# Substitutions in a minibinder against a Pseudomonas HPt domain-containing protein

The target was an HPt domain-containing protein from Pseudomonas.

Target sequence: MDRRGLQAPPEAVALAGMAADDGMLQAVHGASTLPLLEVLGRFMDLAGGDEHAARQLIDSVMAYQRKDLELLRDYQQQQDRQAIARLCHKMAGAACVLKYQTLIASCQQLKDISIDGPWPILAKRAQAVEQALLNLMDICSIAIRDNGPIDLGELPREH

Starting binder: DEIEEIILRFANFREDAKSIIRRLKRSGNERLARILEELAEEVYSYFKEVLDSFEDDDEFIIDAYEFPLIIYPVLLAIARRGLAEEERRRRRR

Predicted complex (target, then binder):
Amino acid sequence: MDRRGLQAPPEAVALAGMAADDGMLQAVHGASTLPLLEVLGRFMDLAGGDEHAARQLIDSVMAYQRKDLELLRDYQQQQDRQAIARLCHKMAGAACVLKYQTLIASCQQLKDISIDGPWPILAKRAQAVEQALLNLMDICSIAIRDNGPIDLGELPREH
Amino acid sequence: DEIEEIILRFANFREDAKSIIRRLKRSGNERLARILEELAEEVYSYFKEVLDSFEDDDEFIIDAYEFPLIIYPVLLAIARRGLAEEERRRRRR
Repeated sequence: MDRRGLQAPPEAVALAGMAADDGMLQAVHGASTLPLLEVLGRFMDLAGGDEHAARQLIDSVMAYQRKDLELLRDYQQQQDRQAIARLCHKMAGAACVLKYQTLIASCQQLKDISIDGPWPILAKRAQAVEQALLNLMDICSIAIRDNGPIDLGELPREH
Repeated sequence: DEIEEIILRFANFREDAKSIIRRLKRSGNERLARILEELAEEVYSYFKEVLDSFEDDDEFIIDAYEFPLIIYPVLLAIARRGLAEEERRRRRR
């Protein structure tokens, strides 16, 4: 199809389309943007199509992922291999719900060598996990700041 | 006890979600109920896999519950809106 094998679901395209000609796409351009756009669509799916609920969900997940990032860095400094493996398992679980394949794969690759692998390889794989978390947080931050992409309708807010 | 409290809080959300989704099915919006049910079970399935690797680490247990406690309240709110809409529709007839 067109760039980078674009096959995003329609809801992800709707979110990205409102920001397509902005500097927002330039902020995420050059990385595999389509998987990240698909995750934005997944947030909208989880929120039932309500942009306000999706914003709140994205905010909460970003805070959750910042905590995971800090824990991963801390466990590396402590050289706590078992903690890294458990964190990878936890992060992969959340990534599966978000359908964020890059994070699922990088978490599995790190987990596979976390207990017995050479530390230089472990550090490289941990960096891949960290980068996947940062990439998602970056696009989420841009998506919730832009007034244009959030007008898809309102969820009912039962008091 | 923080762990006992968070376990109970999640169990309550999960039971509430199951109950409201079942009522949504009976009210006639079976498509939305099925979508929400699948999402709720997907979240629980991955969460249960995380808990099955659980150890005696209270911080890890609390952290593992955080993600489903972000998602379930949203699913519950959507289900309640759907049920209220179906009840309004039926009252008009």

All structures and binding outcomes are predictions from modelled interfaces, not measurements.

## Asp63→Ser, Ala64→Ile and Ile78→Asn

With these substitutions, predicted binding was much stronger than for the starting binder. In the third helix, Ser63 still lay against target Lys90, Ile64 newly grazed it, and Asn78 kept the contact with target Ala47. Binder Phe54, Val74 and Leu75 gained packing on target Arg86, Ala47 and Leu46, respectively. The gain may have reflected better overall seating, but no substitution could be credited individually. This mutant became the baseline.

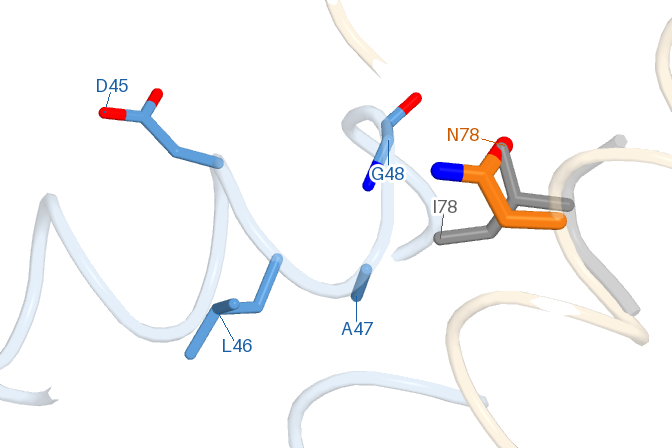
Ile78→Asn near target Leu46 and Ala47, with the old side chain gray, the new one orange and target residues blue. Each close-up shows one of several predicted models, with close polar atoms joined by dashes; the discussion ignores those that don't recur across predictions.

## Val43→Phe and Ser45→Ala

This second-helix pair was predicted to be damaging. Phe43 pressed on target Val97, which valine had only brushed, while position 45 stayed off the interface. Despite small gains elsewhere, binder Tyr46 lost its own contact with Val97, suggesting that the added ring crowded it. The baseline was kept.

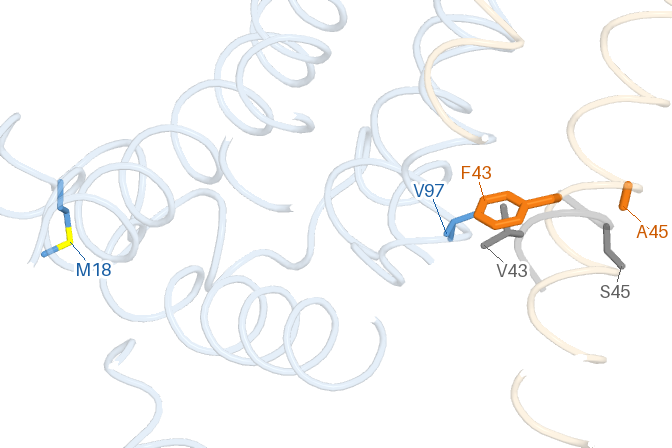
Val43→Phe and Ser45→Ala with target Met18 and Val97.

## Glu42→His and Leu75→Met

The modelled interface deteriorated, and the mutant was dropped. Binder Glu42, in the second helix, had formed a salt bridge with target Arg42. Histidine instead hydrogen-bonded to the backbone of target Gly93 and rested against Gly93, Cys96 and Val97. Met75 preserved packing on target Leu46, but the binder shifted and its Tyr46 left target Val97. The new contacts apparently did not compensate.

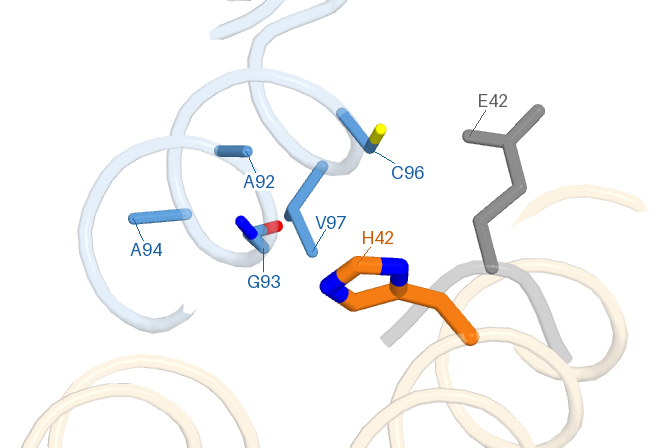
Glu42→His beside target Gly93, Cys96 and Val97.

## Ile71→Val and Arg80→Gln

This mutant was expected to be a much weaker binder and was not retained. Ile71, in the third helix, had spanned target Leu46 and Leu57; the shorter valine reached only Leu57. Gln80 lost a marginal contact with target His159, and the pose moved. Poorer filling of the space between the leucines was a plausible cause.

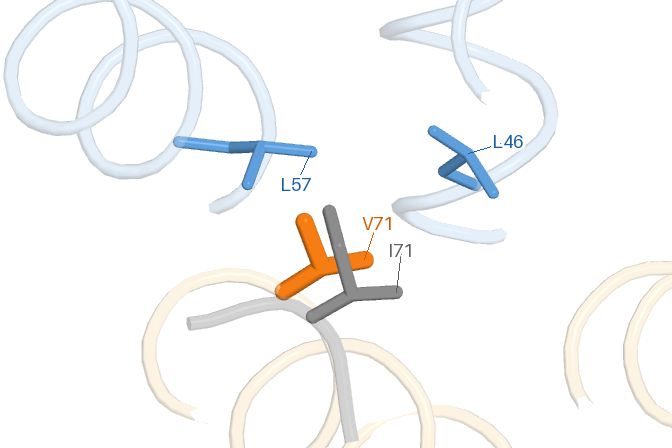
Ile71→Val with target Leu46 and Leu57.

## Phe60→Leu and Glu66→Met

These third-helix substitutions were predicted to be very harmful, leaving the baseline in place. Phe60 had lain against target Arg86 and Lys90, while Glu66 had touched target Tyr64 and paired with Lys67. The mutant lacked both the ring and the charge, and no reliable binding position emerged, so their effects could not be separated.

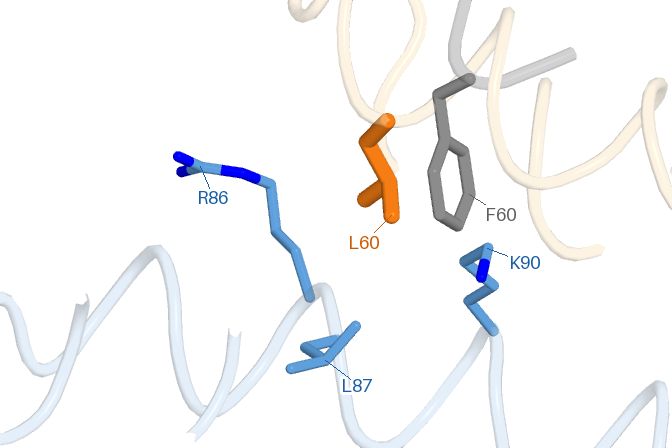
Phe60→Leu near target Arg86, Leu87 and Lys90.

## Phe60→Leu, Glu66→Lys and Leu75→Arg

Predicted binding was far weaker than the baseline's, and the set was discarded. The model could not place the binder with confidence. Beyond the loss of the Phe60 ring, Lys66 may have repelled target Lys67, and Arg75 put a charge where leucine had met the nonpolar target Leu46.

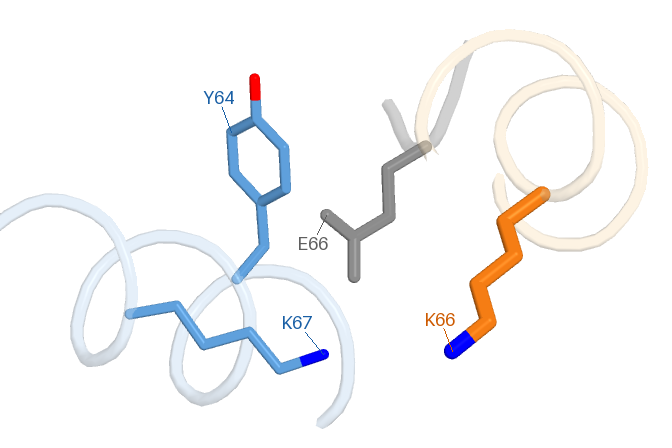
Glu66→Lys with target Tyr64 and Lys67.

## Ser45→Ala, Ser53→Trp and Phe54→Leu

The combination was predicted to be damaging and was set aside. Ser53, late in the second helix, had only skimmed target His89, whereas tryptophan reached target Ala85, Arg86 and Lys111. In the adjoining loop, Leu54 lost phenylalanine's packing on target Arg86 and His89. Ala45 made no lasting contact, and the binder shifted. Added bulk at 53 seemingly could not replace a ring at 54.

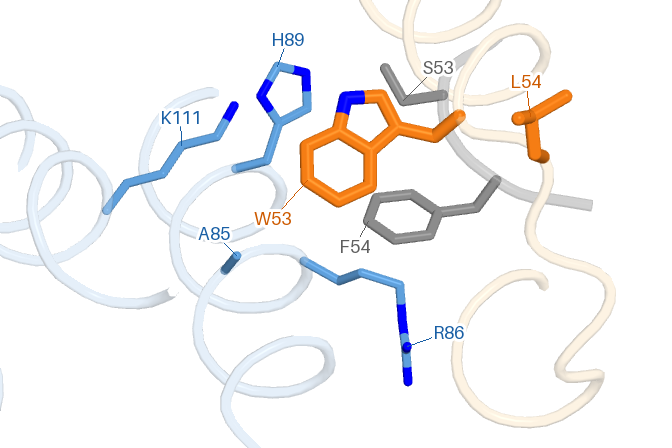
Ser53→Trp and Phe54→Leu with target Ala85, Arg86, His89 and Lys111.

## Glu42→Arg and Arg88→Asn

A weaker binder was expected from this pair, so the baseline stood. The new arginine hydrogen-bonded to the backbone of target Cys96 and touched Val97, but gave up the salt bridge to target Arg42 and brought positive charge close to target Lys99. Binder position 88 had no steady contact in either form. The result was consistent with this basic patch preferring an acidic partner.

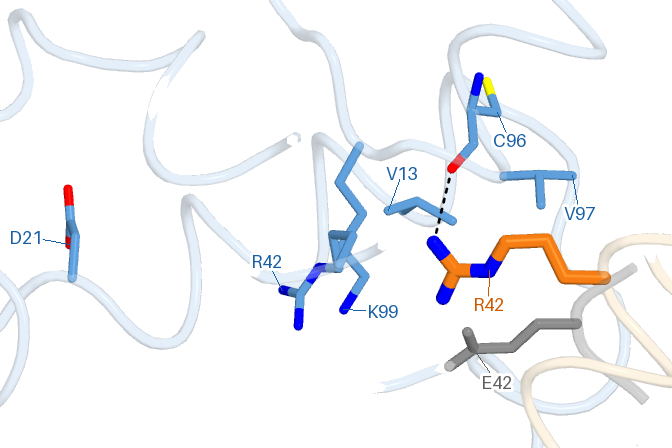
Glu42→Arg near target Arg42, Cys96, Val97 and Lys99.

## Ile71→Gly and Asn78→Val

The modelled interface deteriorated severely, and neither substitution was kept. The mutant's placement was uncertain. Glycine removed the side chain that had covered target Leu46 and Leu57 and may also have loosened the third helix. Valine replaced a polar amide beside target Ala47, with an unresolved contribution.

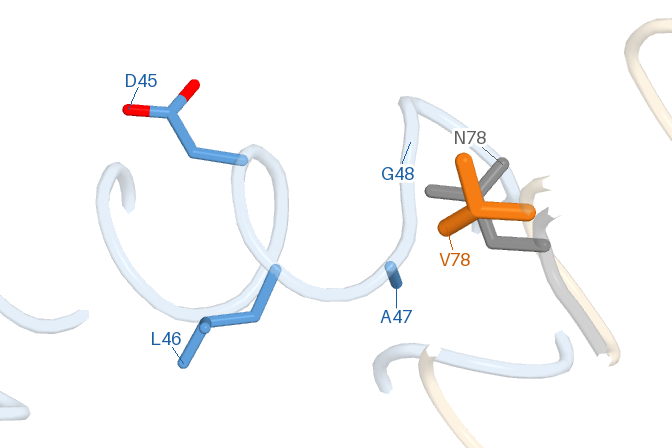
Asn78→Val beside target Asp45, Leu46, Ala47 and Gly48.

## Ile71→Lys and Val74→Thr

These substitutions were predicted to be highly damaging and were abandoned. Ile71 and Val74 had together covered target Leu46, Ala47 and Leu57. With a charge and a hydroxyl in their place, no dependable complex was obtained, probably because polar groups suited this hydrophobic surface poorly.

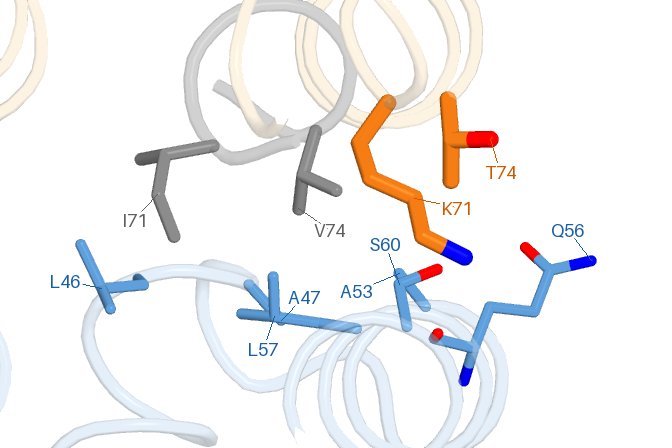
Ile71→Lys and Val74→Thr with target Leu46, Ala47 and Leu57.

## Ser45→Thr, Phe67→Asn and Arg88→Gly

Much weaker binding was predicted, and the baseline remained. Binder Phe67, in the third helix, had nestled among target Tyr64, Ala94, Val97 and Leu98, whereas Ser45 and Arg88 had been off the interface. The mutant had no well-defined pose. A small polar asparagine was presumably a poor fit for that site, although the other substitutions could have affected the helices.

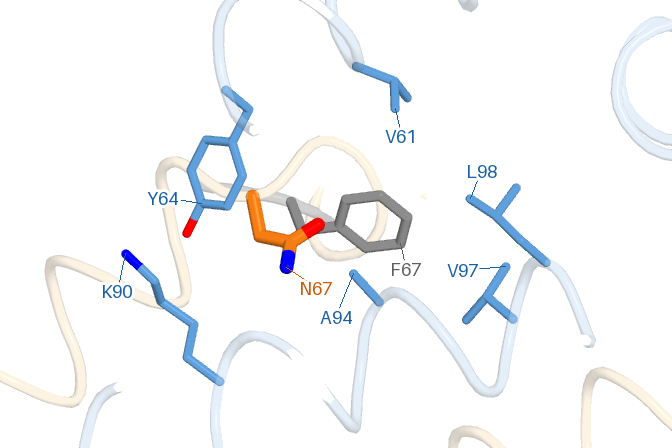
Phe67→Asn among target Tyr64, Ala94, Val97 and Leu98.

## Asp56→Gly, Phe60→Leu and Phe67→Ala

This mutant was expected to bind far more weakly and was not adopted. The loop residue Asp56 had made no steady contact, but both phenylalanines had. Alanine was nonpolar yet probably too small for the site around target Ala94 and Val97, and Leu60 removed another ring. The binder could not be positioned reliably.

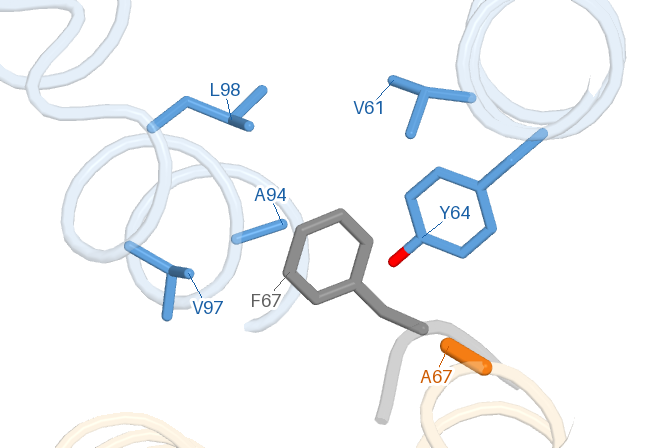
Phe67→Ala with target Val61, Tyr64, Ala94, Val97 and Leu98.

## Val50→Leu and Phe54→Tyr

The modelled interface improved. In the second helix, Val50 had touched target Lys90, and the longer leucine also reached His89. Tyr54 preserved the ring's packing on target Arg86 and His89 and added a hydrogen bond to His89, as did binder Glu49. Fuller engagement of this histidine likely explained the pair's benefit, and the mutant became the baseline.

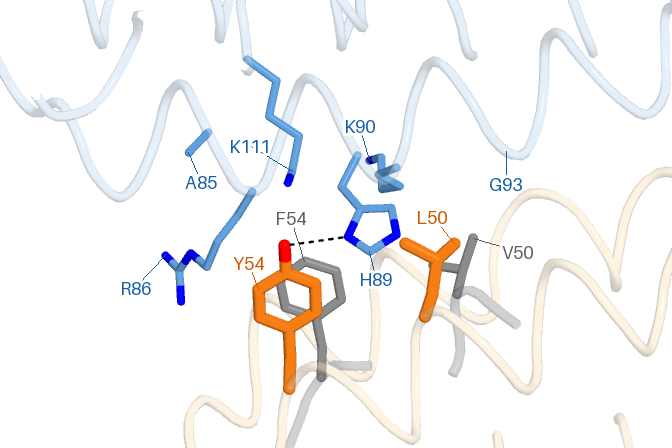
Val50→Leu and Phe54→Tyr with target Arg86, His89 and Lys90.

## Glu42→Asp, Leu50→Ser and Arg81→Tyr

Against the new baseline, this set was predicted to be very harmful and was rejected. Asp42 kept the charge but, perhaps for lack of reach, lost the salt bridges to target Arg42 and Lys99. Ser50 traded packing on target His89 and Lys90 for a hydrogen bond to His89. In the third helix, Tyr81 lost arginine's salt bridge to target Asp50 and hydrogen bond to the Ala47 backbone. The binder shifted, forming salt bridges through its Arg31 and Glu38 but losing contacts through Leu39, Val43 and Glu49.

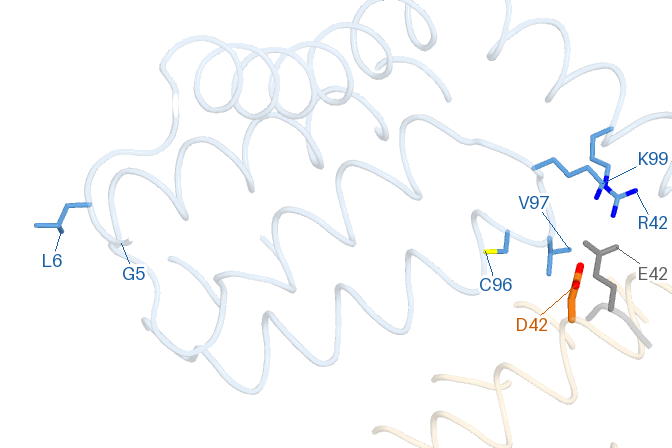
Glu42→Asp near target Arg42, Val97 and Lys99.

## Lys25→Arg and Phe60→Leu

Predicted binding weakened, and the baseline was retained. Position 25, in the first helix, stayed clear of the target. Leu60 kept contact with target Arg86 but not Lys90. Binder Ser63 gained a hydrogen bond to Lys90, while Glu49 lost its bond to target His89. Leucine probably covered less surface than the ring had. Because a defined pose survived here, the earlier, larger losses with Leu60 may have owed much to the accompanying substitutions.

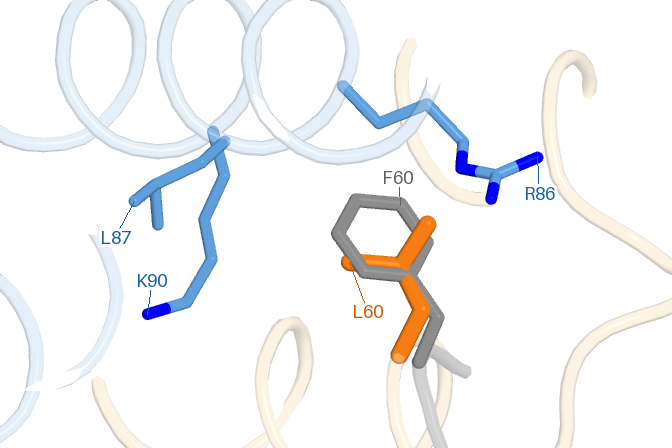
Phe60→Leu with target Arg86, Leu87 and Lys90.

## The resulting design

The best design carried Val50→Leu, Phe54→Tyr, Asp63→Ser, Ala64→Ile and Ile78→Asn. Its interface was modelled confidently, and it was expected to be a much stronger binder than the starting design.

Final binder: DEIEEIILRFANFREDAKSIIRRLKRSGNERLARILEELAEEVYSYFKELLDSYEDDDEFIISIYEFPLIIYPVLLANARRGLAEEERRRRRR

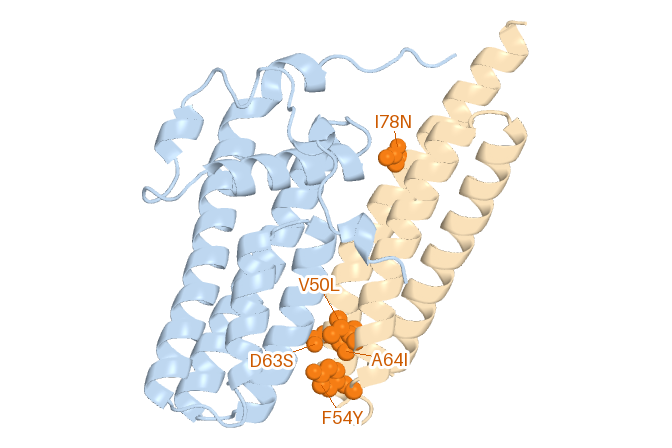
The final complex, with the target pale blue, the binder pale orange and side chains that differ from the start as orange spheres.

## What the predictions favored

The predictions favored well-fitted hydrophobic side chains along the binder's third helix: Phe67 among target Tyr64, Ala94, Val97 and Leu98, and Ile71, Val74 and Leu75 over target Leu46, Ala47 and Leu57. Around target Arg86, His89 and Lys90, they favored binder Leu50 and aromatic rings at 54 and 60, with Tyr54 also hydrogen-bonding to His89. Binder Val43 and Tyr46 shared target Val97.

Complementary polar groups completed the modelled interface. Binder Glu42 paired with target Arg42 and Lys99, binder Glu66 with target Lys67, and binder Arg81 with target Asp50, while binder Asn78 hydrogen-bonded to the backbone of target Leu46.

The predictions argued against smaller or polar side chains at binder positions 67 and 71, loss of the rings at 54 and 60, extra bulk at 43, and shortening, neutralizing or reversing the charged partners. Every mutant combined substitutions, so these position-by-position preferences remained inferences.